# Mutating a nanobody against yeast free methionine-R-sulfoxide reductase

The target was free methionine-R-sulfoxide reductase from Saccharomyces cerevisiae: MGSSTGFHHADHVNYSSNLNKEEILEQLLLSYEGLSDGQVNWVCNLSNASSLIWHAYKSLAVDINWAGFYVTQASEENTLILGPFQGKVACQMIQFGKGVCGTAASTKETQIVPDVNKYPGHIACDGETKSEIVVPIISNDGKTLGVIDIDCLDYEGFDHVDKEFLEKLAKLINKSCVFK

The starting binder was a nanobody of 125 residues: QVQLQESGGGLVQPGGSLRLSCAASGFTVGDKAMSWVRQAPGEGREWVSYISRGIDLSYYADSVKGRFTIARDNVKNTLYLLMDSLKSDDTAVYYCARLTSGAFVYPGNFENFVWGQGTQVTVSS

Predicted structure:
């Protein structure tokens, strides 16, 4: 009789937060729903969302170095301005069509970039970034409200699972935030 | 008083189907993000499915994707879990859950949810 554990292994493993990637990203979505319930201020909601993204990806051992938002500037259509984020200071303004964020904004399509050095027109706000995902936030009338941007220090940091969940987050943001 | 009451569980053979219901009171089910969570004997709680508030955006755990469907009926104020192609692994107590307003979810932490009493689903021959 070698083992003398006082606990059931299955209960410990399951309860000790061995959540898979999809479970963690679903909990990110649920937390955004709870925090944005009754809150329409985009600074508040996007500040919380940037923190949720940061901690979710860190718990997945994805080596992100930036997670946050750019929002379409009300006074200059076709320009993104830096919104709430986690990480180092970043580029303050990005034109639609320029770089990964600008391309997501202009095309209204998610950009999954496995290697930023192979992306034509990449704007390097942080020279250490190796991969990136940018998800546009689209209003009900089809306008770009902003983008979700996540940078990673490893190649191929993001895939279609990330796209699926971040696109759901973008829809929740459109539903909950008033951009003015 | 927020309350959630699950029903529709039971004994079913592998390959069978069940529909679970969760009657809500004290709030409108369409105004809140709603979840199904299950707990198998001797195991921790496992998240199953989620439906967003106000829009029909839903997500499913890989273990149930393609077999289970979450839905709601705002007229009856009821959340559903439609379970098809049931397997012995689906044996569990199924809970309806709602995140407390203004709260968030830590990974592996279910303290910020309002829970129902659960309904037993047993898949065996």
């Amino acid at each position: 009789m070698g083992s003398s554990t006082g606990f059931h292994h299955a209960d410990h493993v399951n309860y000790s937060s061995n959540l898979n990637k999809e479970e963690i990203l679903e909990q990110l979505l649920l937390s955004y729903e709870g925090l944005s319930d009754g809150q329409v201020n985009w600074v508040c909601n996007l500040s919380n969302a940037s923190s949720l993204i940061w901690h979710a990806y860190k718990s997945l051992a994805v080596d992100i170095n930036w997670a946050g938002f750019y929002v379409t500037q009300a006074s200059e259509e076709n320009t993104l301005i830096l919104g709430p984020f986690q990480g180092k200071v970043a580029c303050q303004m990005i034109q639609f069509g320029k770089g990964v964020c600008g391309t997501a904004a202009s095309t209204k399509e998610t950009q999954i970039v496995p290697d930023v050095n192979k992306y034509p027109g990449h704007i390097a706000c942080d020279g250490e970034t190796k991969s990136e995902i940018v998800v546009p936030i689209i209003s009900n009338d089809g306008k770009t409200l902003g983008v979700i941007d996540i940078d990673c220090l490893d190649y191929e940091g993001f895939d279609h699972v990330d796209k699926e969940f971040l696109e759901k987050l973008a829809k929740l943001i459109n539903k909950s935030c008033v951009f003015k | 008083q927020v309350q959630l009451q699950e029903s529709g569980g039971g004994l079913v053979q592998p390959g069978g189907s069940l529909r679970l219901s969760c009657a809500a009171s004290g709030f409108t089910v369409g105004d809140k993000a709603m979840s199904w969570v299950r707990q198998a004997p001797g195991e921790g709680r496992e998240w199953v499915s989620y439906i967003s508030r106000g829009i029909d955006l839903s997500y499913y755990a890989d273990s149930v994707k393609g077999r289970f469907t979450i839905a709601r009926d705002n007229v009856k104020n009821t959340l559903y879990l439609l379970m098809d192609s049931l397997k012995s692994d689906d044996t569990a107590v199924y809970y309806c859950a709602r995140l407390t307003s203004g709260a968030f979810v830590y990974p592996g932490n279910f303290e910020n949810f309002v829970w129902g009493q659960g309904t037993q689903v047993t898949v065996s021959s």

The site was mostly helical. One stretch of the target, from Glu22 to Asp37, set the acidic Glu26, Glu33 and Asp37 around Leu30, Gly34 and Leu35. Another offered Leu172 among Lys168, Lys171 and Lys175. Of the nanobody's three binding loops, CDR1 met Glu33 and Asp37, CDR2 spanned both stretches, and CDR3 lay along the first.

Numbering runs sequentially along each chain and follows no antibody scheme. All structures and effects on binding were computed, and none was measured. A script chose the mutations and applied them to the current lead, the best design so far.

Round 1. After I55D, A103M and F104I, the binder was predicted to hold the target about as tightly as the starting design did. In CDR2, Asp55 gave up the packing of Ile55 against target Lys175, but its neighbour Asp56 formed a salt bridge to that lysine, perhaps compensating. In CDR3, Met103 only grazed the target, as alanine had, and Ile104 kept the phenylalanine's contacts with target Ser31 and Leu35. The starting design remained the lead.

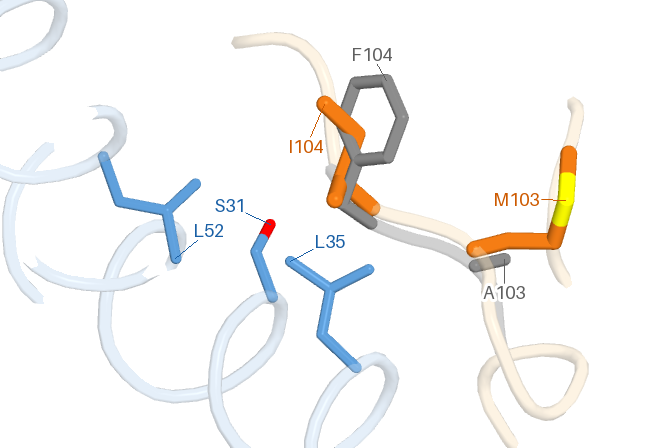
F104I and A103M with target Ser31, Leu35 and Leu52, showing old side chains in gray, new ones in orange and target residues in blue. Here and below, any dashes link polar atoms that lie close in one sampled model; the description keeps to bonds found in a majority of the models.

Round 2. With F104I alone, the modelled interaction was essentially unaffected. The smaller side chain still rested on target Leu35 but let go of Ser31, which suggests that the aromatic ring was dispensable. The mutation was not kept.

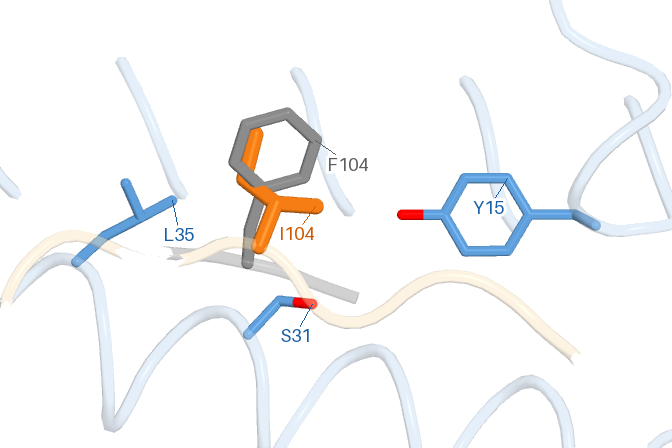
F104I with target Tyr15, Ser31 and Leu35.

Round 3. The variant carrying G54L, F104I and E111D showed a predicted gain in affinity. Gly54 in CDR2 had only brushed target Lys175, whereas leucine packed against Leu172, Lys175 and Ser176. The binder shifted, and its Ser52 gained a hydrogen bond to target Glu33. Binder Ile104 now made little contact, and position 111 had no lasting contact before or after. Added hydrophobic packing by Leu54 is a plausible explanation, although G54L was not tested alone. All three mutations entered the lead.

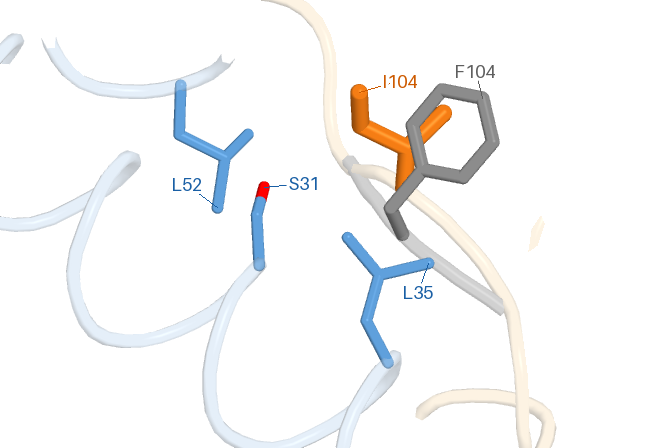
F104I with target Ser31, Leu35 and Leu52.

Round 4. For Y106I, the prediction was better binding. Tyr106 in CDR3 had skimmed target Gln27, and isoleucine found no consistent partner, so its own contacts do not explain the gain. Elsewhere, binder Tyr50 gained a hydrogen bond to target Glu26, while binder Tyr59 and Leu99 lost some packing. Y106I was carried forward.

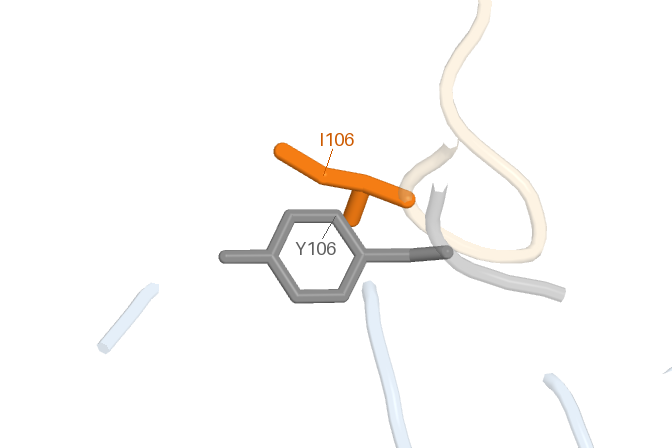
Y106I, with the old binder laid onto the new pose.

Round 5. Modelled with the target, the S35F variant seemed a weaker binder. Ser35 in CDR1 had scarcely reached target Leu30, and phenylalanine packed against it. However, binder Trp47 lost its own contact with that leucine, and binder Lys32 and Ala33 lost packing against target Asp37 and Glu33, respectively. The ring may have crowded its neighbours, and it was dropped.

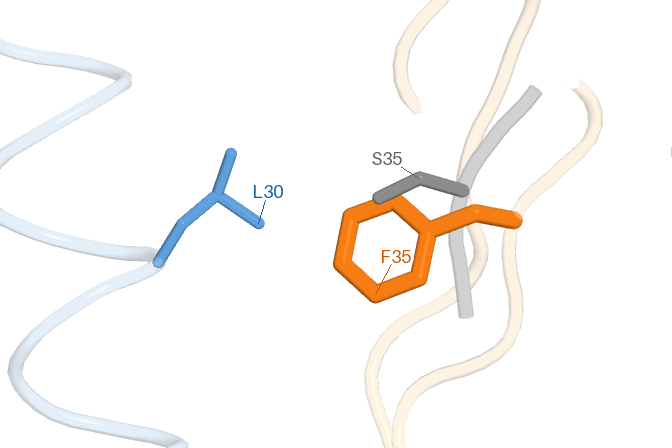
S35F with target Leu30.

Round 6. Against the current lead, the variant with D31S and A103Q was predicted to bind about equally well. Binder position 31 lost a faint contact with target Asp37, and binder Gln103 stayed as peripheral as alanine, just touching target Ser31, Gly34 and Leu35. Neither side chain appeared to contribute much, and the lead was unchanged.

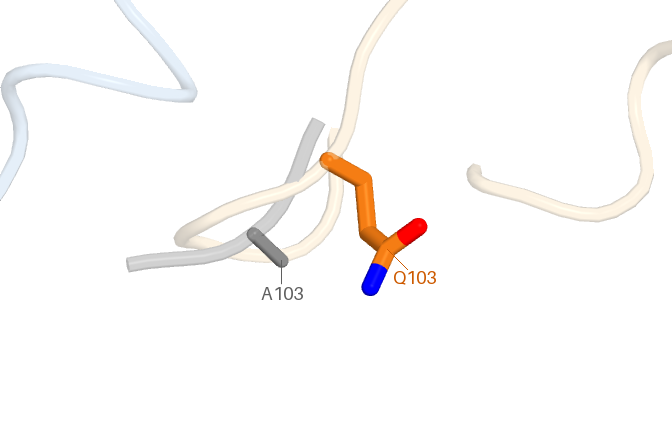
A close-up of A103Q in the binder.

Round 7. After A33K, the binder was expected to hold on far more loosely than the current lead. Ala33 in CDR1 had sat against target Glu33, and with lysine there the complex had no reliable predicted arrangement. A lysine facing a glutamate looks attractive, but there was probably too little room for so long a side chain. The lead kept its alanine.

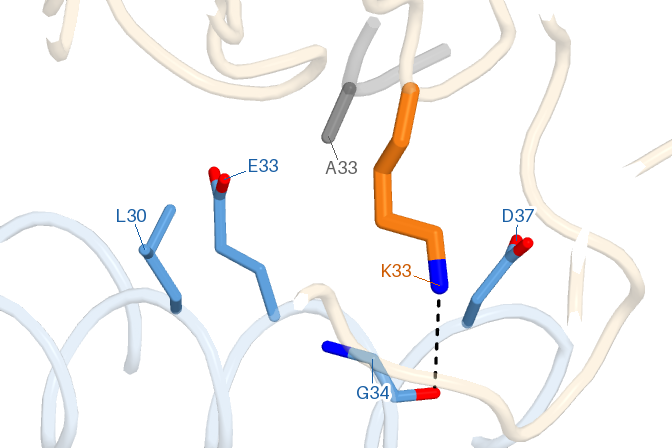
A33K with target Leu30, Glu33, Gly34 and Asp37.

Round 8. With L54R, the predicted interaction suffered badly. Binder Leu54 had packed against target Glu33, Leu172, Lys175 and Ser176, while arginine made no stable contact. The binder shifted, and its Ser52 lost the hydrogen bond to target Glu33. A positive charge likely suited neither the target's hydrophobic Leu172 nor its Lys175. The mutation was discarded.

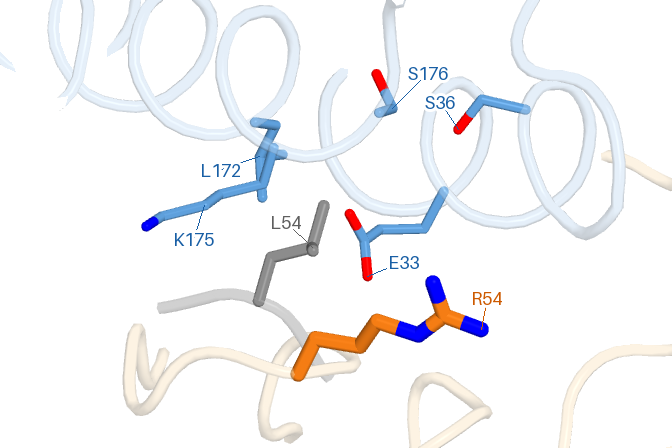
L54R with target Glu33, Ser36, Leu172, Lys175 and Ser176.

Round 9. The combination of K32Y, S52N and V105Q gave a large loss in predicted affinity. In the lead, binder Lys32 formed a salt bridge to target Asp37, binder Ser52 hydrogen-bonded to target Glu33, and binder Val105 lay against target Gln27 and Leu30. The variant altered all three and could not be placed on the target with confidence, so no single mutation can be blamed. None was kept.

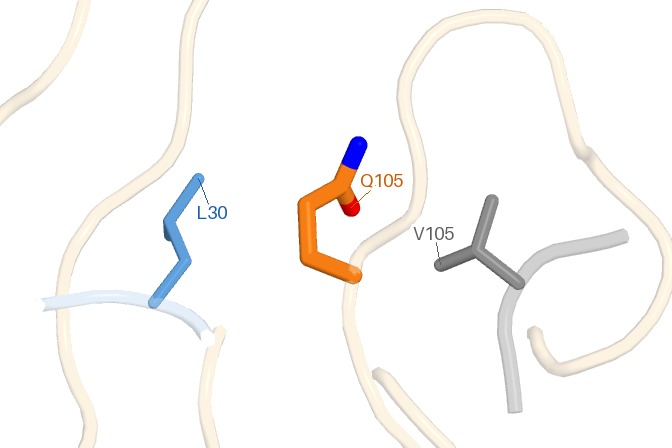
V105Q with target Leu30, the old binder laid onto the new pose.

Round 10. For L54P, I55D and P107R, the computed verdict was far worse binding. Binder Leu54 and Ile55 had covered the target patch around Leu172 and Lys175, while Pro107 in CDR3 lightly touched target Gln27. No dependable pose emerged for the variant. Replacing both CDR2 residues may have undone that packing, though the three effects cannot be separated. The lead stood.

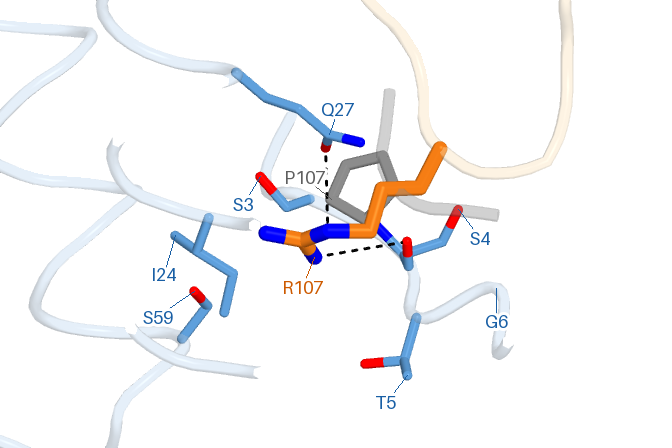
P107R with target Ser3, Ser4, Thr5, Gly6, Ile24, Gln27 and Ser59.

Round 11. In the modelled complex, the L57S variant appeared to be a stronger binder. Leu57 in CDR2 had leaned on target Lys168, which serine hardly reached. Binder Tyr59 picked up packing against that lysine and target Leu29, and binder Tyr50 traded its hydrogen bond to target Glu26 for one to the backbone of Leu30. The smaller residue may have let its neighbours settle differently. L57S joined the lead.

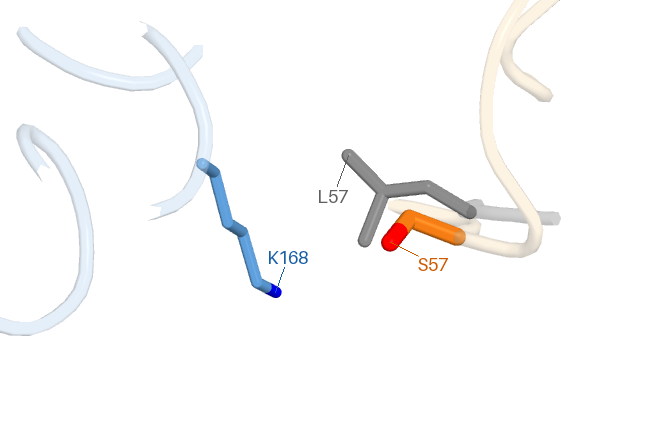
L57S with target Lys168.

Round 12. Compared with the current lead, the variant with A103Q and P107R was predicted to be the weaker binder. Both positions had made only glancing contact. Now binder Gln103 formed a backbone hydrogen bond with target Leu35, and binder Arg107 packed against target Tyr15, Ser16, Leu19 and Gln27, also hydrogen-bonding to the Tyr15 backbone. These added contacts do not explain the loss, although giving up proline's rigidity may have carried a cost. The pair was set aside.

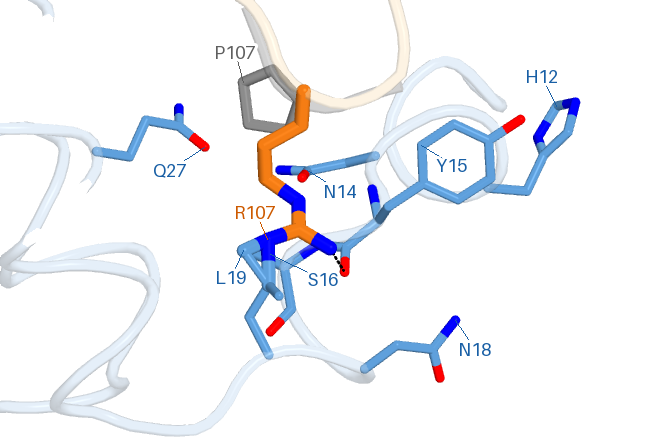
P107R with target residues including Tyr15, Ser16, Leu19 and Gln27.

Round 13. After A33V and I55D, the binder's predicted grip was about as tight as the current lead's. Binder Val33 packed against target Glu33, as alanine had. Binder Asp55 exchanged isoleucine's contacts with target Lys171 and Leu172 for one with Lys175, and brought its negative charge near target Glu33. The pose shifted, and gains and losses may have cancelled. The lead did not change.

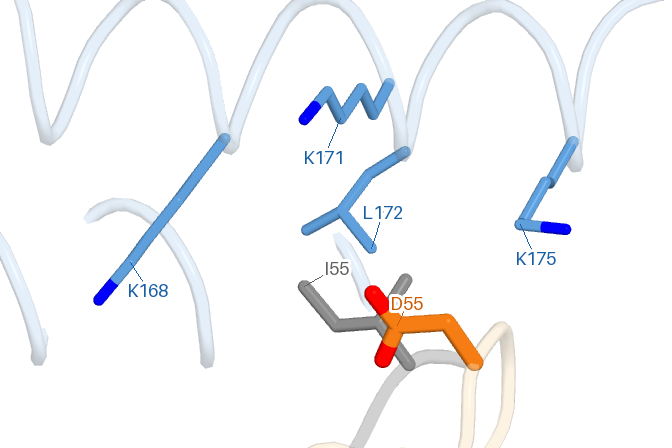
I55D with target Lys168, Lys171, Leu172 and Lys175.

Round 14. With A33V and A103Q, the modelled interaction benefited. Binder Val33 preserved the contact with target Glu33, against which binder Arg53 and Leu54 now packed too, the latter adding a backbone hydrogen bond. Binder Gln103 stayed at the fringe, with a new light touch on target His9. A closer fit around the glutamate may have helped, but neither mutation was tested alone. Both were carried forward.

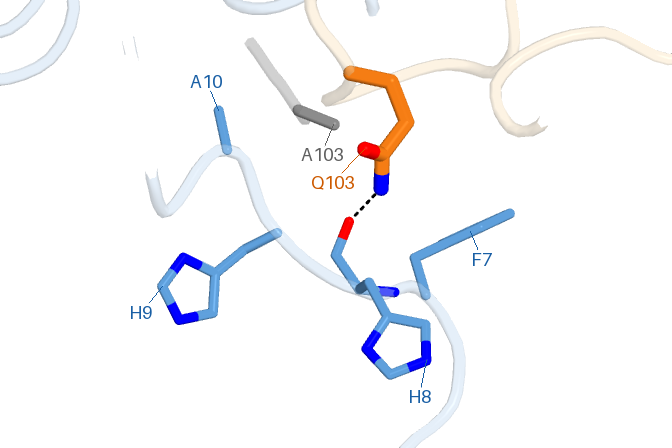
A103Q with target Phe7, His8, His9 and Ala10.

Round 15. The S101R variant showed no real change in computed affinity. Ser101 in CDR3 had both packed against target Asp37 and hydrogen-bonded to it. Arginine kept only the packing and formed no salt bridge, despite the opposite charges. New contacts from nearby binder residues to target His8 and Asp11 may have offset the lost bond. Serine stayed in the lead.

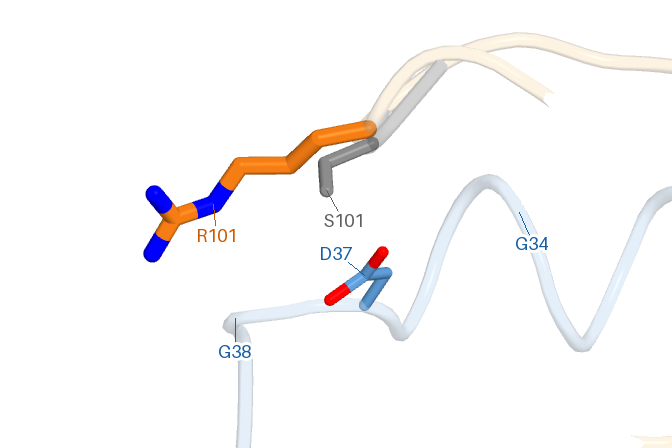
S101R with target Gly34, Asp37 and Gly38.

Round 16. For S101P, Q103K and I104Y, the prediction was slightly worse binding. Binder Pro101, lacking serine's hydroxyl, lost the hydrogen bond to target Asp37. Binder Lys103 gained a backbone hydrogen bond with target Leu35, and binder Tyr104 kept isoleucine's packing while bonding to the backbone of target Ala10. These mixed changes point to no clear cause, and the variant was not adopted.

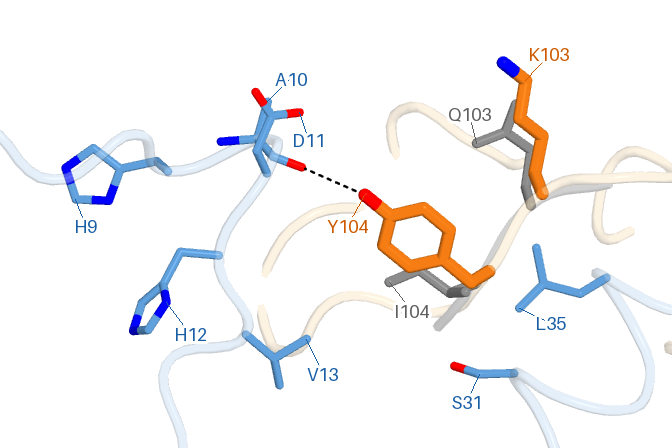
I104Y and Q103K with target His9 to Val13, Ser31 and Leu35.

Round 17. Modelled with the target, the Y59K variant looked a far weaker binder. Tyr59 in CDR2 had rested on target Glu26 and Leu30. Lysine still touched the glutamate, but lost the leucine and came close to target Lys168. Charge repulsion and lost aromatic packing probably both contributed, and the lead kept its tyrosine.

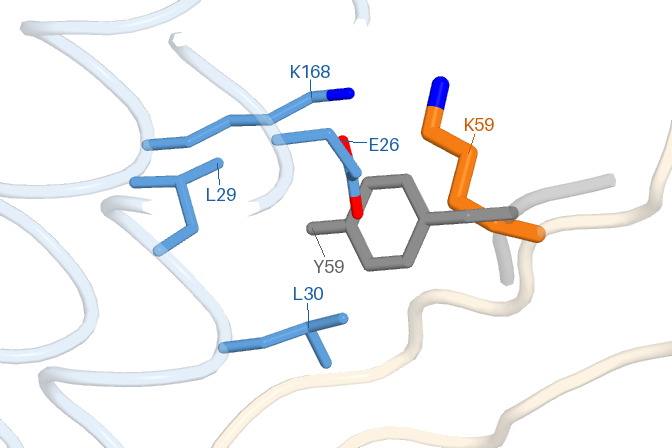
Y59K with target Glu26, Leu29, Leu30 and Lys168.

The best design was the lead from round 14, carrying A33V, G54L, L57S, A103Q, F104I, Y106I and E111D. Its interface was modelled with confidence, and it was predicted to bind far better than the starting nanobody.

Its sequence was: QVQLQESGGGLVQPGGSLRLSCAASGFTVGDKVMSWVRQAPGEGREWVSYISRLIDSSYYADSVKGRFTIARDNVKNTLYLLMDSLKSDDTAVYYCARLTSGQIVIPGNFDNFVWGQGTQVTVSS

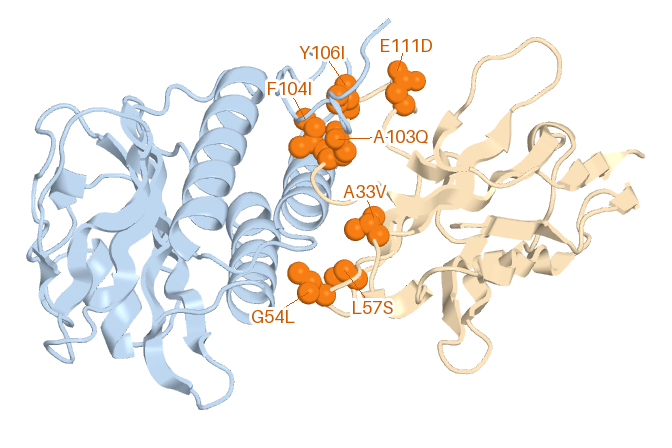
The whole final complex, with the target in pale blue, the binder in pale orange and side chains that differ from the start as orange spheres.

The predictions favored a binder that met the target's acidic stretch with close packing and hydrogen bonds. Binder Val33, Ser52, Arg53 and Leu54 surrounded target Glu33, with a compact alanine or valine fitting at binder position 33. Target Asp37 took a salt bridge from binder Lys32 and a hydrogen bond from binder Ser101, while the backbone of binder Gly102 bonded to target Gly34.

They also favored hydrophobic cover nearby. Aliphatic residues at binder positions 54 and 55 lay over target Leu172 and its flanking lysines, although position 55 tolerated aspartate in some combinations. Binder Tyr50, Tyr59 and Val105 covered target Leu30, and either isoleucine or phenylalanine at binder position 104 served against target Leu35. At the binder's margins, serine was preferred to leucine at 57, and isoleucine to tyrosine at 106.

The predictions argued against a bulky ring at binder position 35 and, most strongly, against long, positively charged side chains at 33, 54 and 59. Acidic as much of this site was, no round that introduced lysine or arginine improved predicted binding.